Residue replacements in a minibinder against a Sel1 repeat family protein

Target, a Sel1 repeat family protein from Nitrosomonadales: MYHNGQGVVSDHAEAVRWWRLAAAQGNVNAQSGLGVMYGNGKGVTRDYVRAHMWFDLGAASGSTDSANNRDLIAKRMTPKQIAEAQRVAAECKNKSFKGCD

Starting design, an 88-residue minibinder: EDLRFKLFEAPLSDEETRPEIRPPRRAVRKAIRQIIEAAGLESGFGDDVSDEARREAIFNKLSKKTQNRLMQLMMYYYLYDDDDDDDD

Modelled complex:
């Protein structure tokens, strides 16, 4: 019998806790990792706006993979959602990546 | 259904140029744990430090290179282990 609580959520949530620390310090891999977790709802509730925001920040730091992933998630988003993601990404960068969740 | 996001192209090992050299998921998890535990031992935490504070102190003790490696290992492990096995 399968069960959704057999530590998988705990493992993803632990990764999110570490990635948030690194992302707040500008770590591009962590920013991209948060994007993936929000995009798929792993360890956090699925949130395409947050996923796009984190991918966009990674892309601004020169990550081609983040830019590609940003464009992928954008296919699932409305123009209003994309505009919001861009707004929160700019705000997050102005706060030096702190408090962006 | 999950979106298939592209991982960074940086290799997970020095010689990971072919799929058959890819490390097992359990080895990746062990490498993650070893990095965290080694830095935690160097830091000498007491039991009265919160998990959040401990995590932050451990991370800040790591070199930038090790920080990047840790984040890549976690990305590889969690994306690699994503949908395939134990949810059934």

The site is mostly helical. The binder's three helices gather around target Trp18 and Trp19, while its N-terminal loop lies across target Val36, Asn40, Asp65 and Asn69. All structures and binding outcomes here are predictions from modeled interfaces, not measurements. Each trial alters binder residues in the reference, the best design so far, and its replacements are carried forward only if predicted binding improves.

(1) Leucine 79, which touches target Val36, is changed to threonine, and aspartate 87, which has no steady target contact, to glutamate. With these replacements, the binder likely ranks alongside the reference. Thr79 still meets Val36, suggesting that a smaller side chain suffices, although binder Phe8 leaves target Ser32 and Asp65.

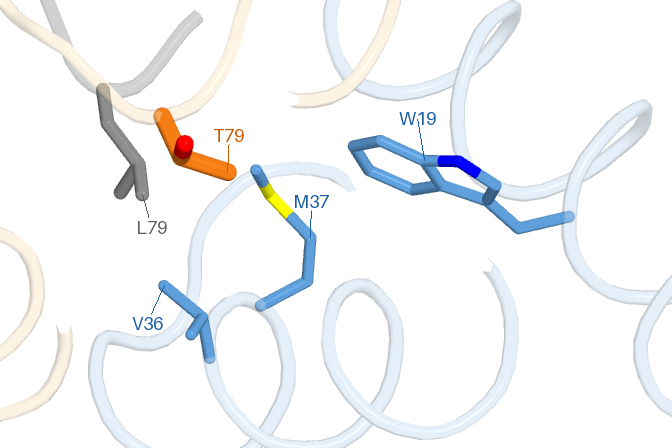
Leucine 79 to threonine, with the old side chain gray, the new one orange, and target Trp19, Val36 and Met37 blue. In every panel, a dashed line is a polar contact in that particular model; the text follows the consensus of the predictions, so the two can differ.

(2) Aspartate 51, in helix 2 and without a lasting target contact, is changed to glutamate. The target is predicted to be bound about as well as by the reference. Glu51 keeps the charge and likewise finds no partner.

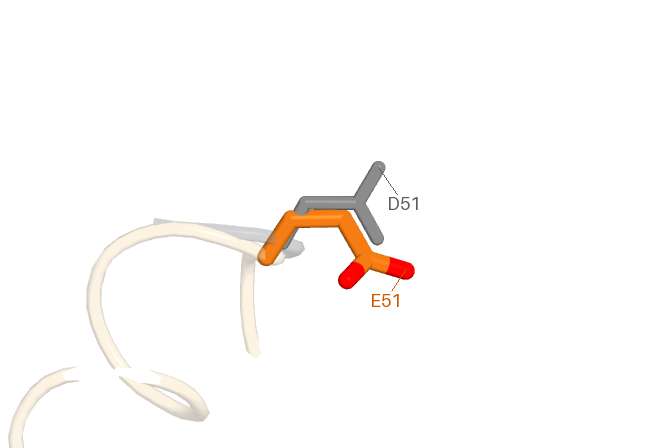
Aspartate 51 to glutamate, with no target residue close enough to draw.

(3) Lysine 6, which rests against target Asp65 and has a backbone hydrogen bond with Asn69, is changed to phenylalanine. This yields a binder expected to grip about as firmly as the reference. Phe6 keeps both contacts and adds packing against target Asn68 and Asn69, perhaps offset by binder Phe8 leaving target Ser32 and Asp65.

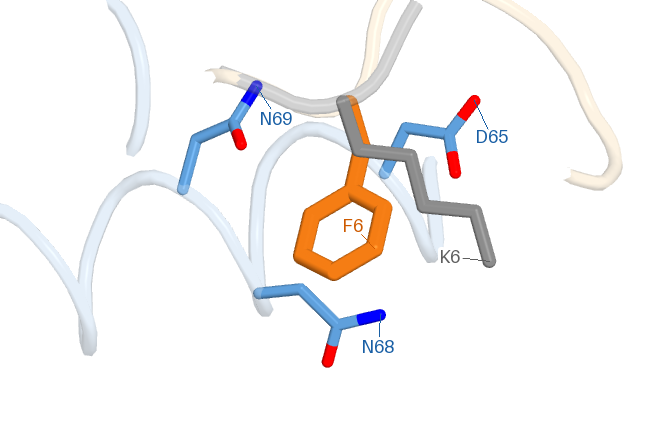
Lysine 6 to phenylalanine, with target Asp65, Asn68 and Asn69.

(4) Aspartate 2 is changed to asparagine and leucine 3 to glutamine. Asp2 touches target Asn40 and forms a salt bridge with Lys42; Leu3 contacts target Asn40, Ile73 and Arg76. Predicted binding shows no clear movement from the reference. The pose shifts, both new residues disengage, and binder Phe5 loses some packing. The contacts do not explain why this is tolerated.

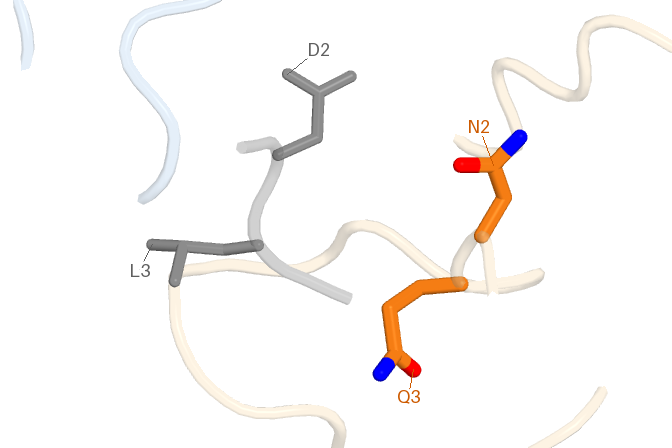
Aspartate 2 to asparagine and leucine 3 to glutamine, with the old binder laid onto the new pose and no target residue near enough to draw.

(5) In helix 3, methionine 74 and tyrosine 77 are both changed to phenylalanine. Met74 lies against target Trp18 and Trp19, while Tyr77 grazes target Asp11. Against the reference, predicted binding is stronger, and both replacements are carried forward. In a shifted pose, Phe74 also reaches target Glu14 and Ala15, and Phe77 meets target Asp11 and has a backbone hydrogen bond with His12. Binder Arg25 and Arg29 gain salt bridges to Asp11, while binder Arg55 loses one to Glu14. Broader aromatic packing and the new charge pairs may both contribute.

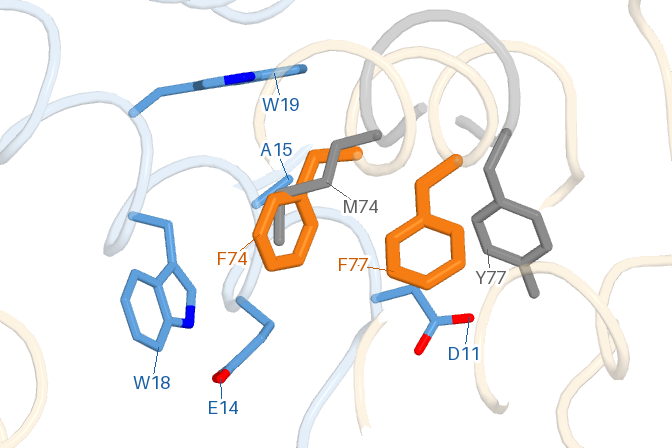
Methionine 74 and tyrosine 77 to phenylalanine, with target Asp11, Glu14, Ala15, Trp18 and Trp19.

(6) Methionine 71 is changed to alanine and phenylalanine 74 back to methionine. Both old residues touch target Trp18 and Trp19, and Met71 also reaches target Ala22 and Ala30. The predicted consequence for complex formation is a loss. Ala71 retains only a backbone hydrogen bond with Trp19, and Met74 does not reach target Glu14. Reduced nonpolar packing is the likely cause, though the two effects cannot be separated.

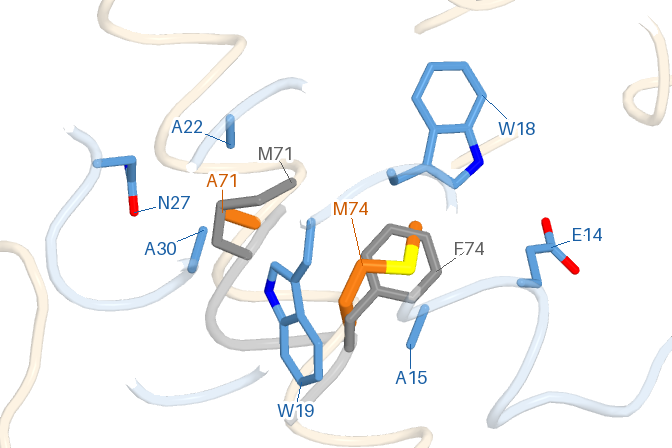
Methionine 71 to alanine and phenylalanine 74 to methionine, with target residues including Trp18, Trp19, Ala22 and Ala30.

(7) Glutamate 52, which has no steady target partner, is changed to proline, and phenylalanine 77, which contacts target Asp11 and His12, to isoleucine. The binder likely ranks below the reference. Ile77 still touches Asp11 but loses the backbone bond with His12. A branched side chain may substitute poorly for the ring, or proline may disturb helix 2.

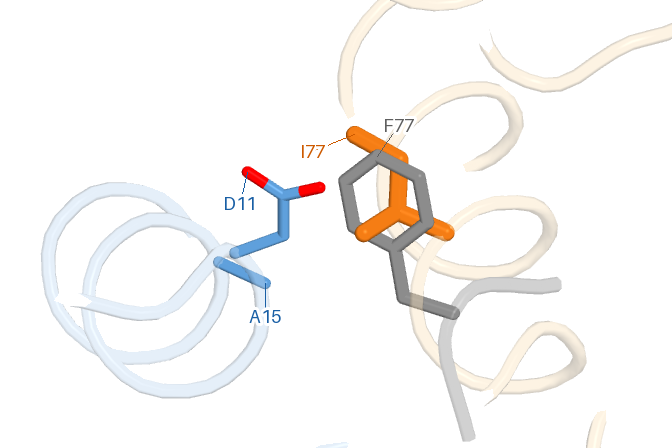
Phenylalanine 77 to isoleucine, with target Asp11 and Ala15.

(8) Lysine 6, which contacts target Asp65 and Asn69, is changed to asparagine, and arginine 29, paired with target Asp11, to glutamate. The target is predicted to be bound less well than by the reference. The pose shifts, Asn6 keeps only the backbone bond with Asn69, and Glu29 touches target Val9. Losing the salt bridge through charge reversal plausibly contributes, as may the lost Asp65 contact.

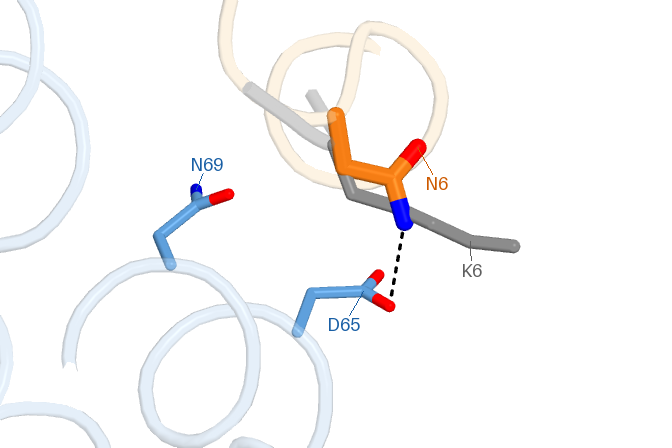
Lysine 6 to asparagine, with target Asp65 and Asn69.

(9) Glutamate 9, a loop residue with a backbone hydrogen bond to target Asp65, is changed to arginine. This yields a binder predicted to grip more firmly, which becomes the reference. Arg9 has no steady target contact, but binder Phe8 gains target Gly33 and binder Met75 gains target Val36. Removing a negative charge near Asp65 may let the loop settle better.

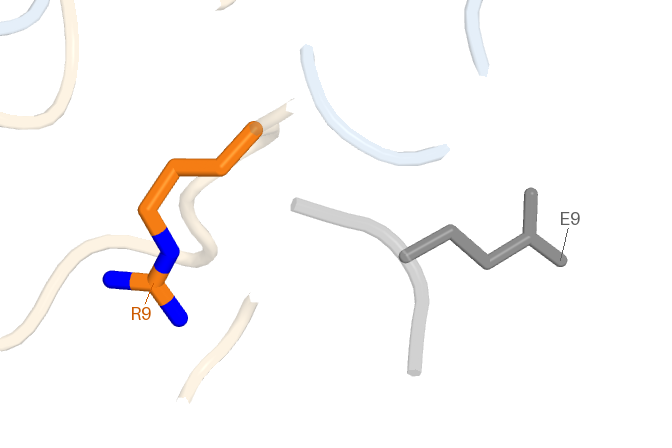
Glutamate 9 to arginine, with the old binder laid onto the new pose and no target residue near enough to draw.

(10) Isoleucine 36, which lies in helix 1 against target Trp18, is changed to glutamine. Predicted binding moves sharply downward. Gln36 only brushes the tryptophan, and binder Leu3 and Phe5 lose target Leu72. A flexible polar amide probably covers the indole ring less well than a compact hydrocarbon.

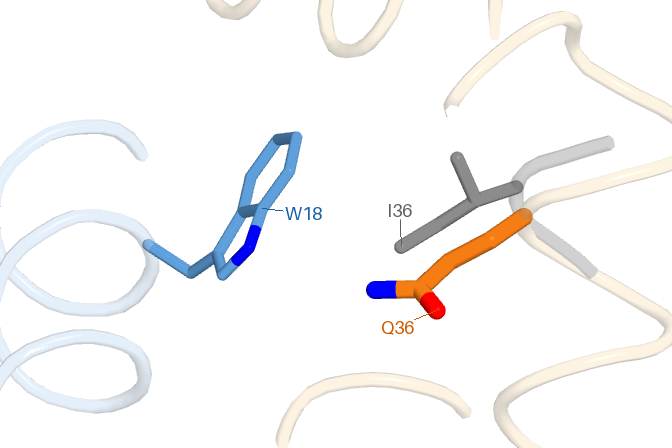
Isoleucine 36 to glutamine, with target Trp18.

(11) Isoleucine 36 is changed to threonine and arginine 55 to serine. Both old residues touch target Trp18, and Arg55 also lies against target Arg17. Compared with the reference, modeled binding is much weaker. Thr36 loses contact and Ser55 scarcely reaches Trp18. The pose shifts and binder Leu41 and Phe45 move onto that ring, apparently without compensating for the shorter, polar side chains.

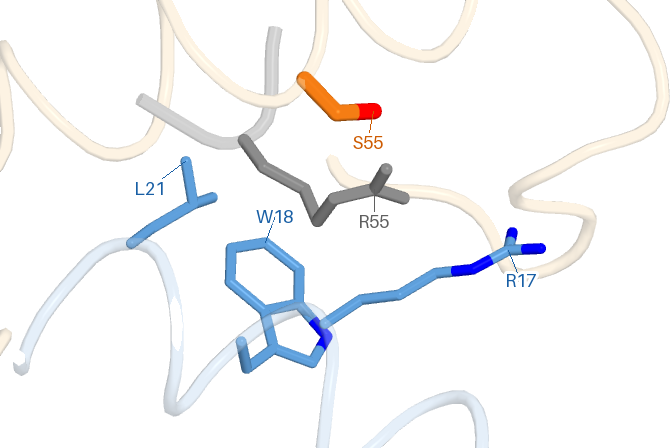
Arginine 55 to serine, with target Arg17, Trp18 and Leu21.

(12) Phenylalanine 77, in contact with target Asp11 and His12, is changed back to tyrosine. The computed consequence for complex formation is a large loss. In a shifted pose, Tyr77 trades both contacts for target Val9. Only a hydroxyl has been added, suggesting that the ring's place beside Asp11 cannot accommodate the extra bulk or polarity.

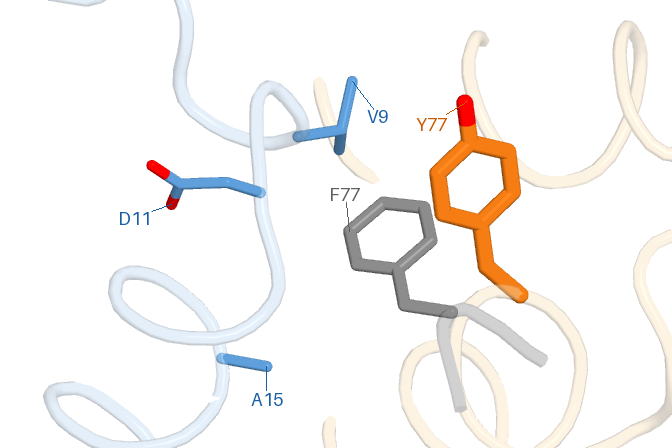
Phenylalanine 77 to tyrosine, with target Val9, Asp11 and Ala15.

(13) Tyrosine 78, which touches target Val36, Met37 and Lys42 and hydrogen-bonds to Asn40, is changed to leucine. The binder likely ranks below the reference. Leu78 keeps Val36 and Met37 but loses both polar partners, so tyrosine's reach and hydroxyl appear useful here.

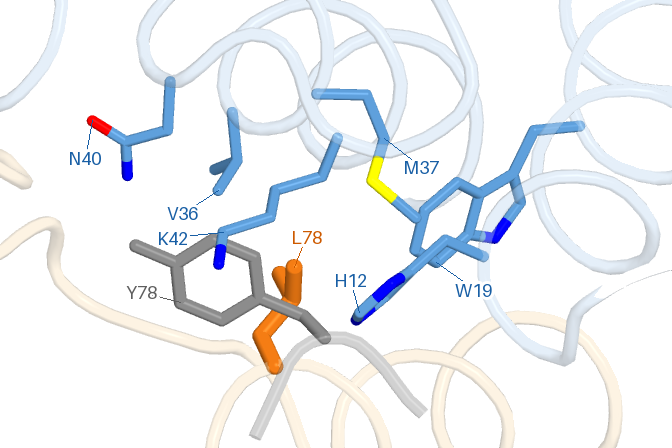
Tyrosine 78 to leucine, with target residues including Val36, Met37, Asn40 and Lys42.

(14) Aspartate 51, still without a steady target contact, is changed to glutamate in the current reference. The target is expected to be bound about equally well. Glu51 remains unengaged, and new contacts from binder Asn68 and Met71 to target Asn29 bring no evident net benefit.

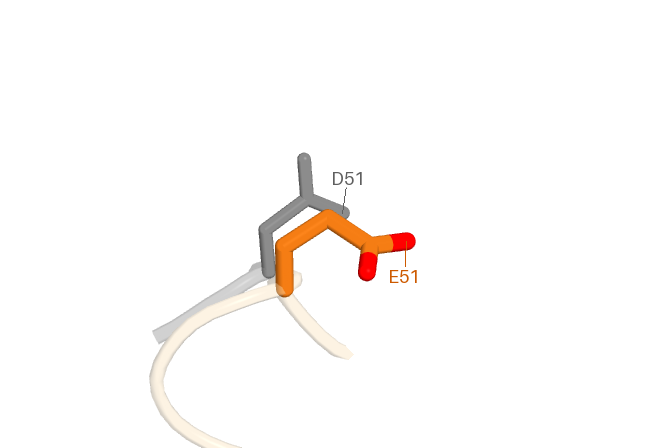
Aspartate 51 to glutamate, with no target residue within drawing distance.

(15) Arginine 33, which has no lasting target contact, is changed to glutamate, and methionine 75, which touches target Trp19 and Val36, to tyrosine. This yields a binder predicted to grip far less firmly than the reference. Tyr75 only grazes Trp19, and binder Asn68 and Met71 lose their hydrogen bonds to the target. The rigid ring may not fit where methionine does, although the charge reversal could also matter.

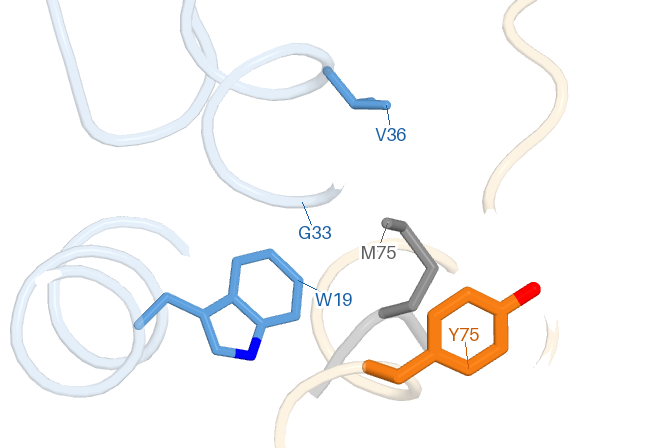
Methionine 75 to tyrosine, with target Trp19, Gly33 and Val36.

(16) Arginine 55, which lies against target Trp18 and the like-charged Arg17, is changed to isoleucine. Predicted binding falls steeply. Ile55 keeps only Trp18, the pose shifts, and binder Leu3 and Leu7 lose packing. Arginine's long reach seems to outweigh any repulsion, and beta-branched isoleucine may also suit helix 2 less well.

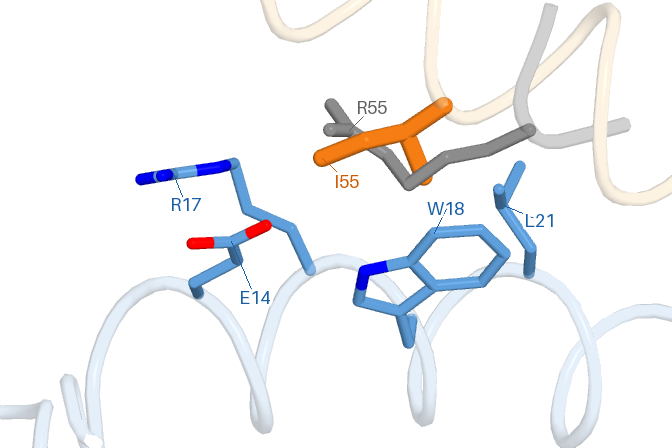
Arginine 55 to isoleucine, with target Glu14, Arg17, Trp18 and Leu21.

(17) Glutamate 20, a loop residue with no steady target partner, is changed to arginine, and methionine 71, which touches target Trp18, Trp19, Ala22 and Ala30, to alanine. Against the reference, predicted binding is much weaker. Arg20 finds no partner, and Ala71 keeps only its backbone bond with Trp19. As in trial 6, lost methionine packing is a likely cause, though neither trial isolates it.

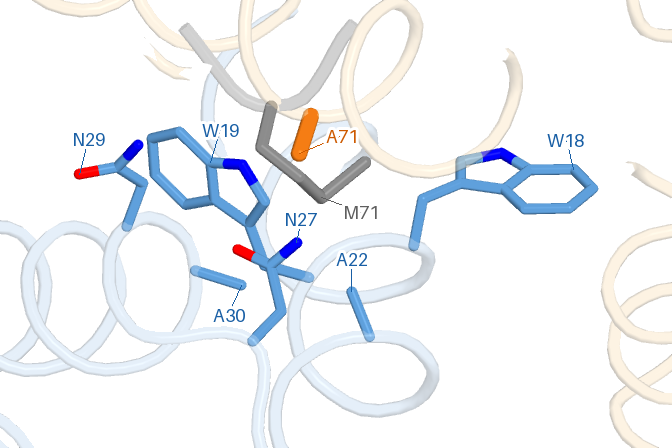
Methionine 71 to alanine, with target residues including Trp18, Trp19, Ala22 and Ala30.

The best design is that of trial 9, predicted to bind far better than the starting design. It carries glutamate 9 to arginine, methionine 74 to phenylalanine and tyrosine 77 to phenylalanine.

Final design: EDLRFKLFRAPLSDEETRPEIRPPRRAVRKAIRQIIEAAGLESGFGDDVSDEARREAIFNKLSKKTQNRLMQLFMYFYLYDDDDDDDD

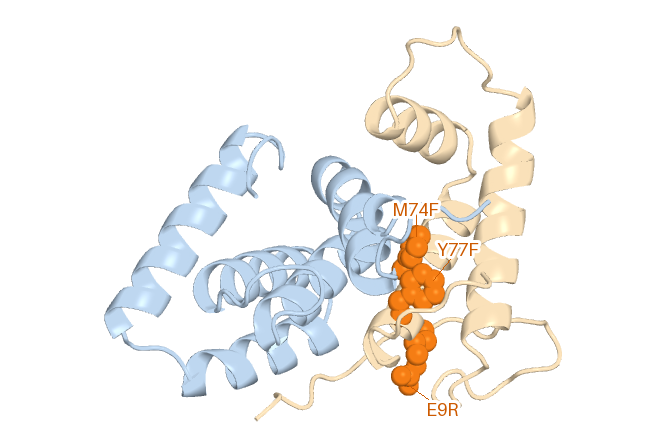
The final complex, with the target pale blue, the binder pale orange, and side chains that differ from the start as orange spheres.

The predictions favor close nonpolar packing around target Trp18 and Trp19, supplied by binder Ile36, Met71, Phe74 and Met75, together with the long side chain of Arg55. The evidence for positions 71, 74 and 75 comes only from paired replacements. Beside target Asp11, they favor phenylalanine at binder position 77 and probably positive charges at 25 and 29. Tyrosine is preferred to leucine at 78, where it reaches target Asn40. In the binder's loop, Phe5 and Phe8 provide aromatic packing, and arginine is preferred to glutamate at 9.

The predictions disfavor polar side chains at binder position 36, shorter ones at 55 and tyrosine at 77, and, less certainly, alanine at 71, tyrosine at 75 and glutamate at 29. Positions 2, 3, 51, 79 and 87 tolerate the replacements tried, with no predicted gain in binding.